The target is a peptidyl-prolyl cis-trans isomerase from a flowering plant (Mesangiospermae).

Target sequence: MPSSSSRSGAGGDKVKASHILIKHQESRRKFSWKDPEGRVISNTTKEAAVSQLKSIREDIVSGKAKFQDIAATHSHCSSAKRGGDLGSFGKGQMQKPFEEATFALKVGEISDIVETESGVHIILRTA

Starting nanobody, numbered sequentially along the chain: ELQLVESGGGLVQAGGSLTVSCAASGRISSVFASGWSRQAPGKERELVAVIFSDGITNYADTVKGRFTISRDNAKNTLYLQMNSLKPEDTAMYYCAASRRRIADFDYWGQGTQVTVSG

Modelled complex:
Amino acid sequence: MPSSSSRSGAGGDKVKASHILIKHQESRRKFSWKDPEGRVISNTTKEAAVSQLKSIREDIVSGKAKFQDIAATHSHCSSAKRGGDLGSFGKGQMQKPFEEATFALKVGEISDIVETESGVHIILRTA
Amino acid sequence: ELQLVESGGGLVQAGGSLTVSCAASGRISSVFASGWSRQAPGKERELVAVIFSDGITNYADTVKGRFTISRDNAKNTLYLQMNSLKPEDTAMYYCAASRRRIADFDYWGQGTQVTVSG
Repeated sequence: MPSSSSRSGAGGDKVKASHILIKHQESRRKFSWKDPEGRVISNTTKEAAVSQLKSIREDIVSGKAKFQDIAATHSHCSSAKRGGDLGSFGKGQMQKPFEEATFALKVGEISDIVETESGVHIILRTA
Repeated sequence: ELQLVESGGGLVQAGGSLTVSCAASGRISSVFASGWSRQAPGKERELVAVIFSDGITNYADTVKGRFTISRDNAKNTLYLQMNSLKPEDTAMYYCAASRRRIADFDYWGQGTQVTVSG
């Protein structure tokens, strides 16, 4: 049987998404490529991370900034090095809050703030 | 879990070439991202090259055109080919990997020293 990637428009649902992750002092791992020793992350409250991400979301939605540019400079995820692009994924591959938020988006839509063990995210569905 | 061991560092003259290697104890092909960071004394760690599971690469501007990251899945090894080396490339070079897509690099090696003499 061919893989699900070879069957356009059939079988198990897949999405393609990008995200911006801001870590904080309650994140499961308090370091990143951007903060290798975790000094900033360990001193960032969840509330501050959410506030920063809301401001970023507003800038992107209003057209003042591009999602990919902000991801590259601000996201604590390694996907920052590809503009926040996570590629395609199906159900069961991500943490549940992230999966649910992504599958609820229309293509081109940006999520509200999503919390996971990794930190706080905004998600752009691209397919 | 996943362990990363770098090798191949050493002393090289400016303008020269060197390849550093990173042997992985787990399946390097199964991680979302793997790459190389470097840290010179008194400076912050700099991510210089990344390769993703789908083969897409990214380079820091400071090394673009001179460094090439590659992965040999059969040997479970990550490489950094460094050409046209400069004294400012002198640093400890660390191999890193990110197993999960929505997390960052969370596995690191102990590093290999590269010294470029002027």

All structures and outcomes here are computed predictions, and none has been measured.

## Variant 1: positions 54, 100 and 105

Swapping the binder's aspartate 54 to tryptophan, arginine 100 to tryptophan and phenylalanine 105 to glutamine makes predicted affinity far lower than at the start. Asp54 originally forms a salt bridge with target Arg82, while Phe105 rests against target Trp33 and Ser78. Losing that charge and ring may contribute, but the variant cannot be placed reliably, so its contacts are unknown.

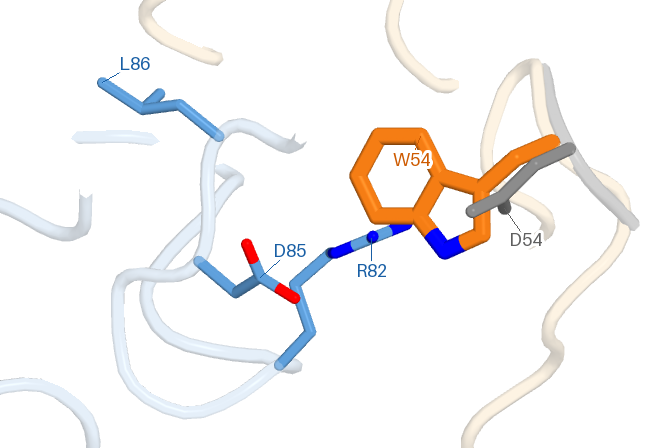
Aspartate 54 to tryptophan, overlaid on the earlier pose, with the old side chain gray, the new one orange and target Arg82, Asp85 and Leu86 blue. Only one of the repeated predictions is pictured each time, with dashes for its possible hydrogen bonds; the text goes by what most predictions agree on, which may be fewer bonds.

## Variant 2: positions 52, 102 and 103

Changing phenylalanine 52 to glutamate, isoleucine 102 to tyrosine and alanine 103 to leucine is expected to hurt greatly. In the starting design, still the running best, Phe52 covers target Ser78, Ser79, Lys81 and Arg82. Ile102 sits in a largely hydrophobic pocket of target His19, Leu86, Met94, Phe98 and His121. No dependable complex emerges, perhaps because glutamate cannot replace the ring or the larger residues crowd the site.

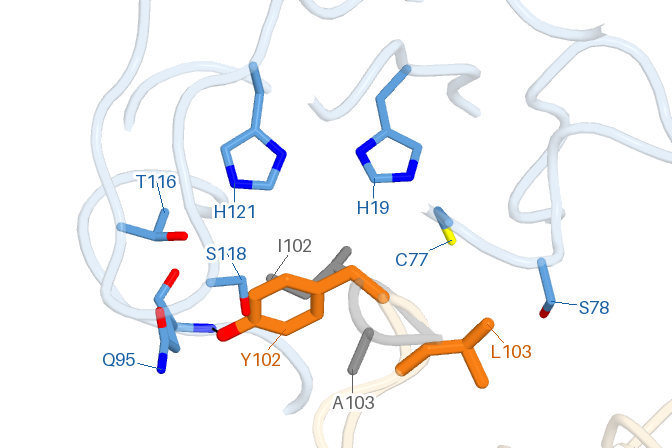
Isoleucine 102 to tyrosine and alanine 103 to leucine, near target His19, Ser78 and His121.

## Variant 3: positions 32 and 100

With phenylalanine 32 to tryptophan and arginine 100 to aspartate, predicted affinity increases sharply. In CDR1, the larger ring keeps target Leu86 and trades Ser79 for Arg82. In CDR3, Arg100 puts a positive charge beside target Arg28, whereas Asp100 removes that likely repulsion and hydrogen-bonds to target Gln95. Either swap could drive the gain, and both enter the running best.

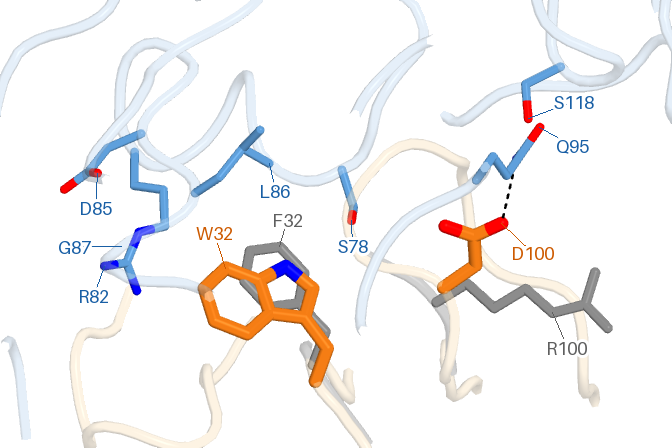
Phenylalanine 32 to tryptophan and arginine 100 to aspartate, with target Arg82, Leu86 and Gln95.

## Variant 4: position 103

Swapping alanine 103 to aspartate gives higher predicted affinity. Alanine offers a backbone hydrogen bond to target Ser78. Aspartate keeps it, adding salt bridges to target Lys23, Arg28 and Arg29 and a hydrogen bond to Ser118. A carboxylate appears to suit this positive cluster, and Asp103 is carried forward.

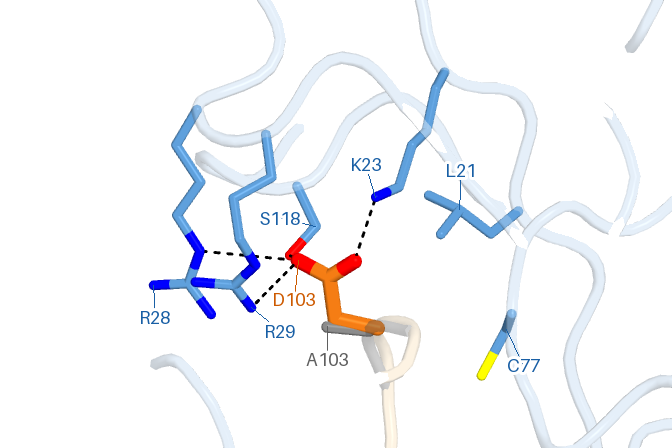
Alanine 103 to aspartate, among target Lys23, Arg28, Arg29 and Ser118.

## Variant 5: positions 102, 103 and 104

This variant takes isoleucine 102 to leucine, aspartate 103 to serine and aspartate 104 to asparagine, and predicted affinity decreases steeply. Leu102 stays in the pocket but loses target His121. Ser103 hydrogen-bonds to target Lys23 but forms no salt bridges, and Asn104 drops a hydrogen bond to the backbone of target Trp33. Lost negative charge is a plausible cause, though it is not isolated.

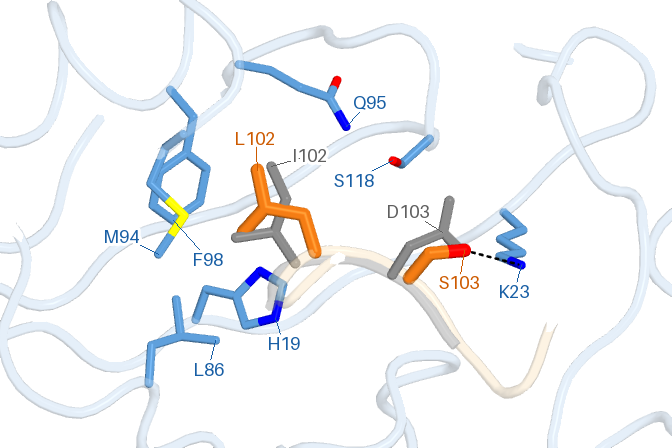
Isoleucine 102 to leucine and aspartate 103 to serine, with target His19, Lys23 and Phe98.

## Variant 6: positions 56 and 58

Changing isoleucine 56 to valine and asparagine 58 to tryptophan leaves predicted affinity about the same. In CDR2, valine touches target Arg82 just as isoleucine does. Trp58 still lies against target Lys81 but lacks asparagine's hydrogen bond to its backbone, a loss the broad ring may offset. The running best is unchanged.

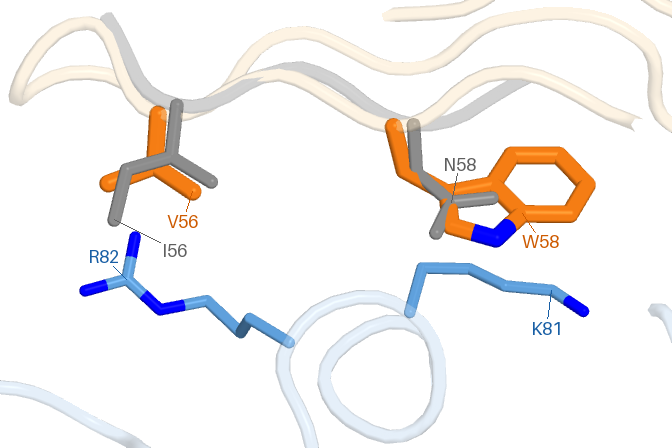
Asparagine 58 to tryptophan and isoleucine 56 to valine, beside target Lys81 and Arg82.

## Variant 7: positions 28, 56 and 104

Together, isoleucine 28 to threonine, isoleucine 56 to valine and aspartate 104 to tyrosine are expected to help. Binder position 28 makes no lasting contact either way, and Val56 keeps target Arg82. Tyr104 gives up the hydrogen bond to target Trp33 but spreads beyond Ser32 and Trp33 to Phe31 and Ser78, while binder Phe105 loses its packing against that serine. The wider aromatic contact may explain the gain, but the swaps are not separated. All three join the running best.

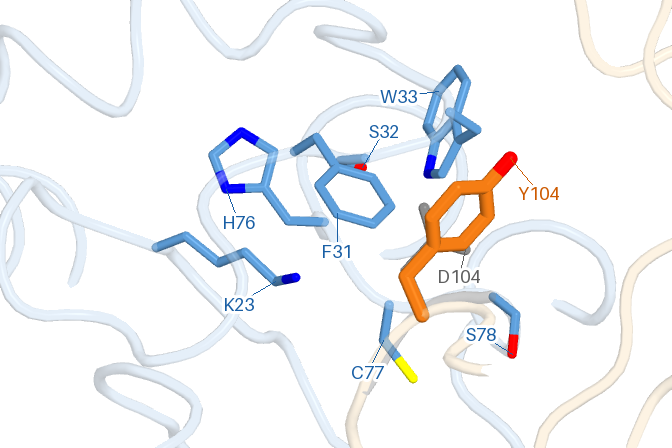
Aspartate 104 to tyrosine, with target Phe31, Ser32, Trp33 and Ser78.

## Variant 8: position 52

Predicted affinity is far lower after the lone swap of phenylalanine 52 to leucine. The binder no longer settles into a reliable pose. Since leucine is also hydrophobic, the target's Ser78 to Arg82 stretch probably favors the breadth and flatness of the ring.

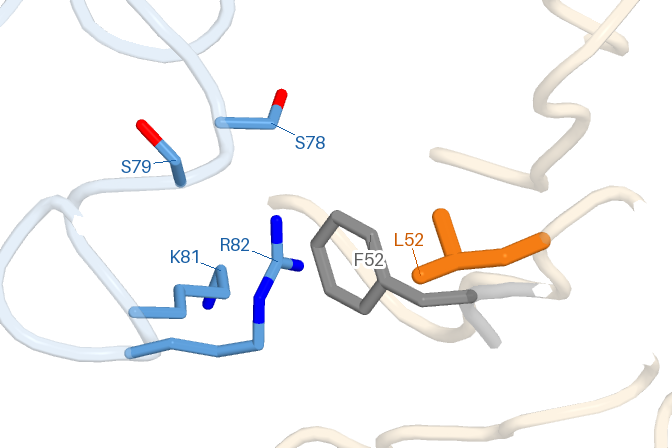
Phenylalanine 52 to leucine, near target Ser78, Ser79, Lys81 and Arg82.

## Variant 9: positions 50 and 58

Swapping valine 50 to serine and asparagine 58 to lysine decreases predicted affinity greatly. Both original residues touch target Lys81. The new arrangement is uncertain, but serine offers that lysine's hydrocarbon stem less nonpolar surface, and binder Lys58 could repel its charged tip.

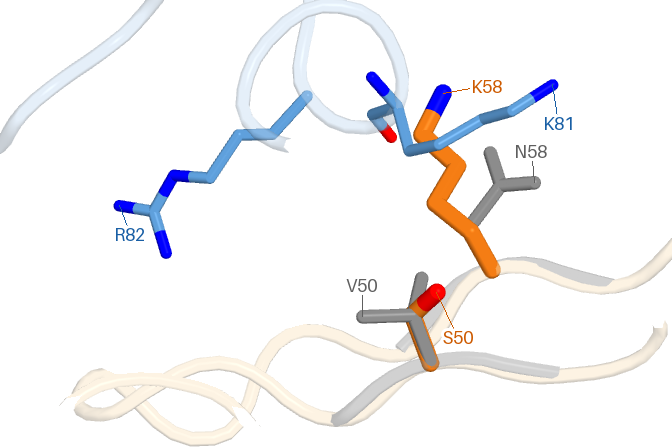
Asparagine 58 to lysine and valine 50 to serine, overlaid on the earlier pose beside target Lys81 and Arg82.

## Variant 10: positions 52, 103 and 105

The combination of phenylalanine 52 to tyrosine, aspartate 103 to glutamate and phenylalanine 105 to asparagine is expected to hurt badly. By now Phe105 only grazes target Arg29 and Phe31. An added hydroxyl at 52 or a longer acid at 103 might disturb a close fit, though there is no trustworthy pose to show it.

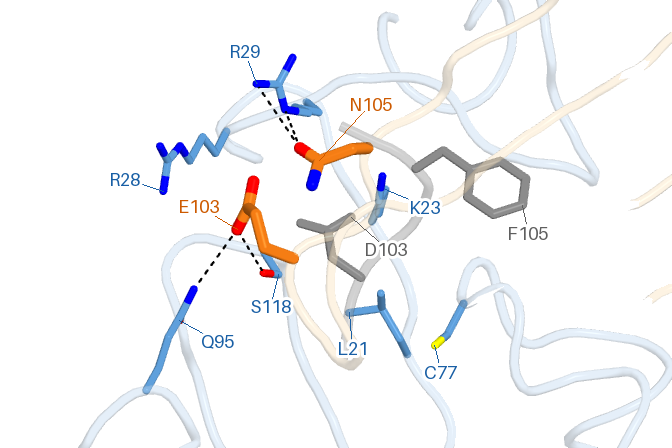
Aspartate 103 to glutamate and phenylalanine 105 to asparagine, with target Lys23, Arg28 and Arg29.

## Variant 11: positions 56 and 104

With valine 56 to serine and tyrosine 104 to leucine, predicted affinity is much lower. Ser56 leaves target Arg82 and merely brushes Lys81. Leu104 retains only faint contact with target Trp33 and Ser78, and framework Glu44 loses its packing against target Pro36 and Glu37. Thinner contact across these sites probably accounts for the drop.

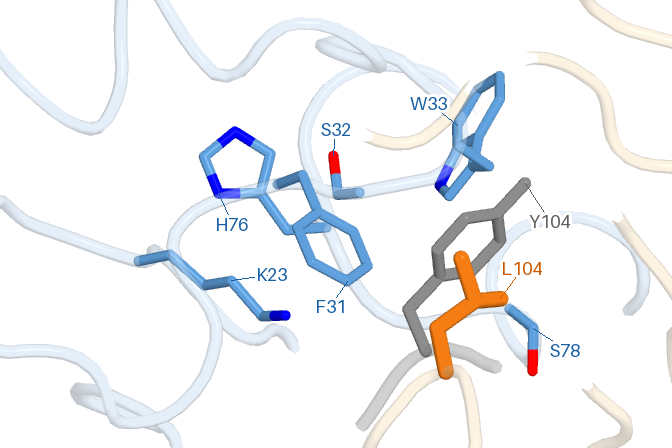
Tyrosine 104 to leucine, near target Phe31, Trp33 and Ser78.

## Variant 12: positions 33, 102 and 103

Changing alanine 33 to histidine, isoleucine 102 to histidine and aspartate 103 to serine decreases predicted affinity. His33 gains a hydrogen bond to target Ser78, and His102 gains one to the backbone of target Gln95. However, position 102 loses target His19 and Leu86, and position 103 loses its salt bridges. The new polar contacts apparently fail to compensate.

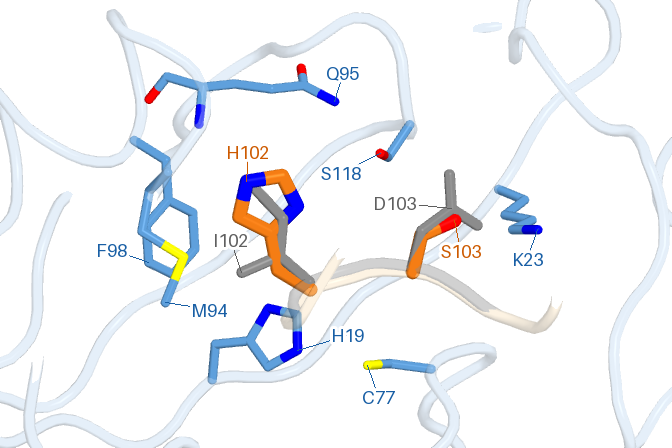
Isoleucine 102 to histidine and aspartate 103 to serine, with target His19, Lys23 and Gln95.

## Variant 13: positions 32, 52 and 100

Here the swaps are tryptophan 32 to tyrosine, phenylalanine 52 to glutamine and aspartate 100 to tyrosine, and predicted affinity is far lower. In the running best, Trp32 leans on target Arg82 and Leu86, and Asp100 now forms salt bridges with target Arg28 and Arg29. Removing that charge along with the Phe52 ring is probably costly, but the new contacts cannot be assigned.

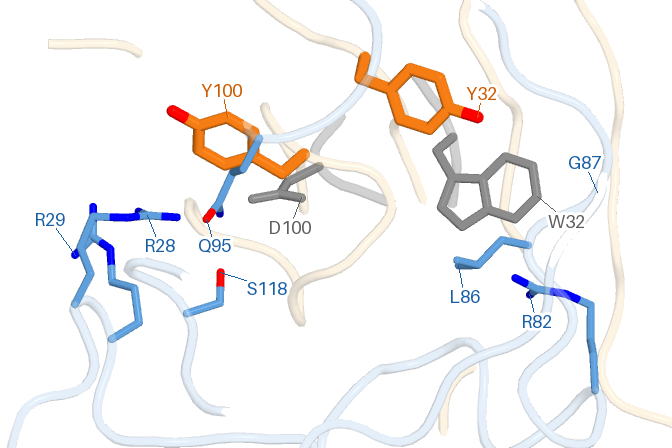
Aspartate 100 to tyrosine and tryptophan 32 to tyrosine, with target Arg28, Arg29, Arg82 and Leu86.

## Variant 14: positions 52, 102 and 106

Taking phenylalanine 52 to serine, isoleucine 102 to glutamine and aspartate 106 to glutamate is expected to hurt severely. No convincing complex is found. Glutamate preserves the charge that pairs with target Arg29, so suspicion falls more on turning two hydrophobic contact residues polar.

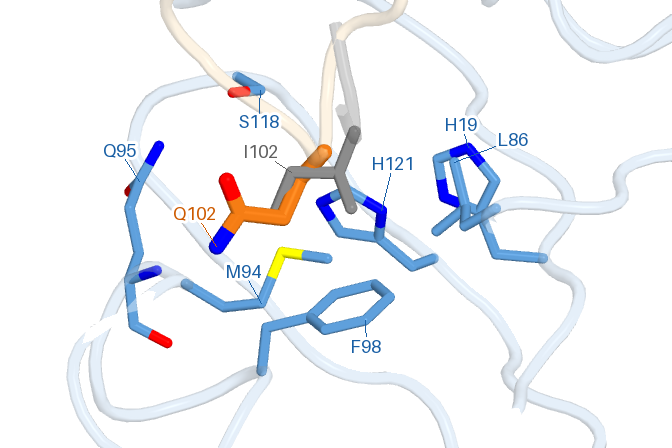
Isoleucine 102 to glutamine, among target His19, Leu86, Met94 and Phe98.

## Variant 15: positions 54 and 104

After swapping aspartate 54 to threonine and tyrosine 104 to asparagine, predicted affinity decreases sharply. Threonine cannot form the salt bridge to target Arg82, and asparagine has no ring to lay across target Phe31 to Trp33. Either loss could matter, and the pose is too uncertain to say more.

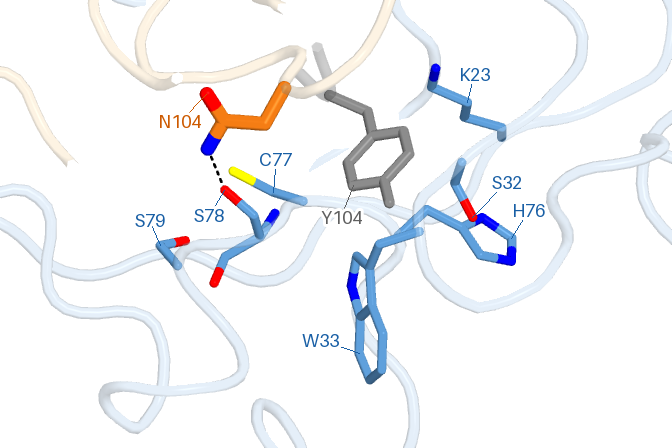
Tyrosine 104 to asparagine, beside target Ser32, Trp33 and Ser78.

## Variant 16: position 50

On its own, valine 50 to tyrosine gives lower predicted affinity. Tyr50 keeps target Lys81 and also reaches Ser78, but framework Leu47 loses target Trp33. The extra bulk may shift neighboring packing, costing more than the added contact brings.

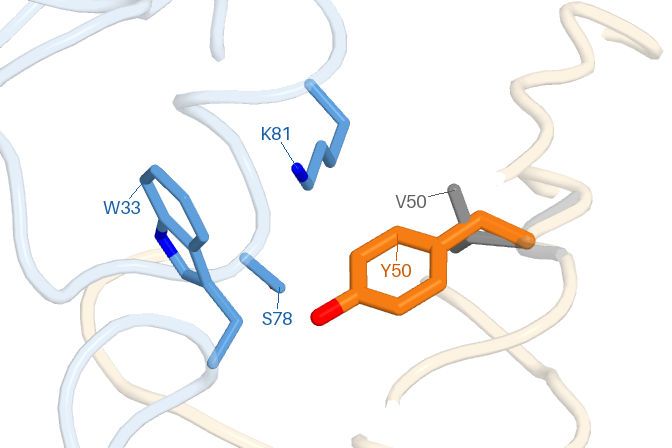
Valine 50 to tyrosine, with target Trp33, Ser78 and Lys81.

## Variant 17: positions 101 and 106

Swapping arginine 101 to glycine and aspartate 106 to tyrosine is expected to hurt greatly. Arg101 hydrogen-bonds to the backbone of target Leu86 and Ser88 and lies against Met94, while Asp106 pairs with target Arg29. The variant has no reliable placement. Those side-chain interactions are presumably lost, and glycine may also loosen CDR3.

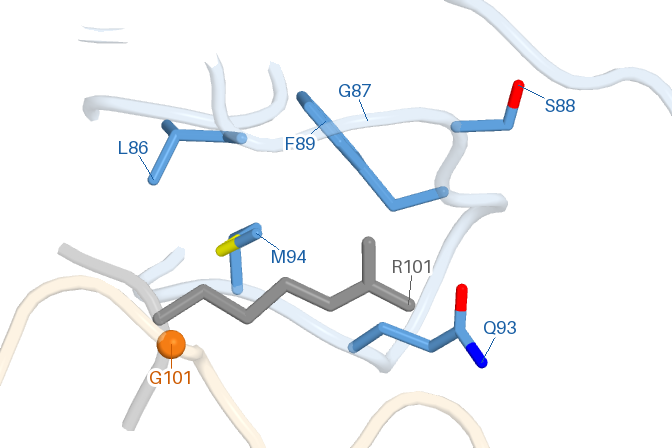
Arginine 101 to glycine, near target Leu86, Ser88 and Met94.

## What the predictions favor

The overall best is variant 7, with far higher predicted affinity than the start. It carries the new residues Thr28, Trp32, Val56, Asp100, Asp103 and Tyr104.

Final sequence: ELQLVESGGGLVQAGGSLTVSCAASGRTSSVWASGWSRQAPGKERELVAVIFSDGVTNYADTVKGRFTISRDNAKNTLYLQMNSLKPEDTAMYYCAASRDRIDYFDYWGQGTQVTVSG

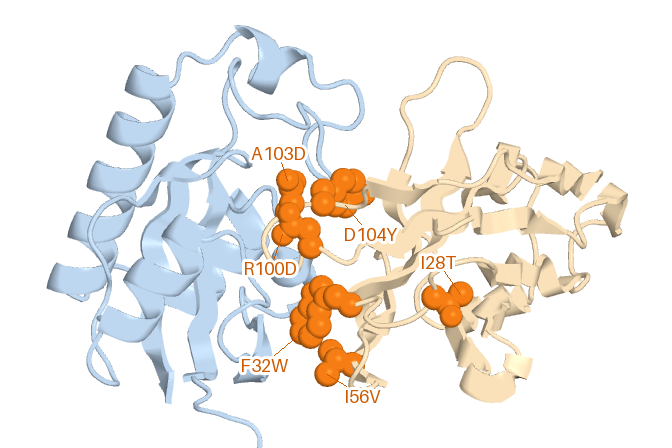
The final complex, with the target pale blue, the binder pale orange and side chains that differ from the start as orange spheres.

The predictions favor a CDR3 with aspartates at 100, 103 and 106, facing the target's basic cluster of Lys23, Arg28 and Arg29. Asp103 has the clearest support, because it raises predicted affinity by itself. The favored loop also holds Arg101 against the target backbone, Ile102 in the hydrophobic pocket and an aromatic Tyr104 beside target Trp33, though this evidence comes from combined swaps.

Around target Ser78 to Arg82, the predictions favor the binder's flat Phe52 ring, supported by aromatic Trp32, acidic Asp54 and compact nonpolar residues at 50 and 56. They argue against replacing Phe52, putting a bulky ring at 50, making 102 polar, or placing positive charge beside the target's lysines and arginines.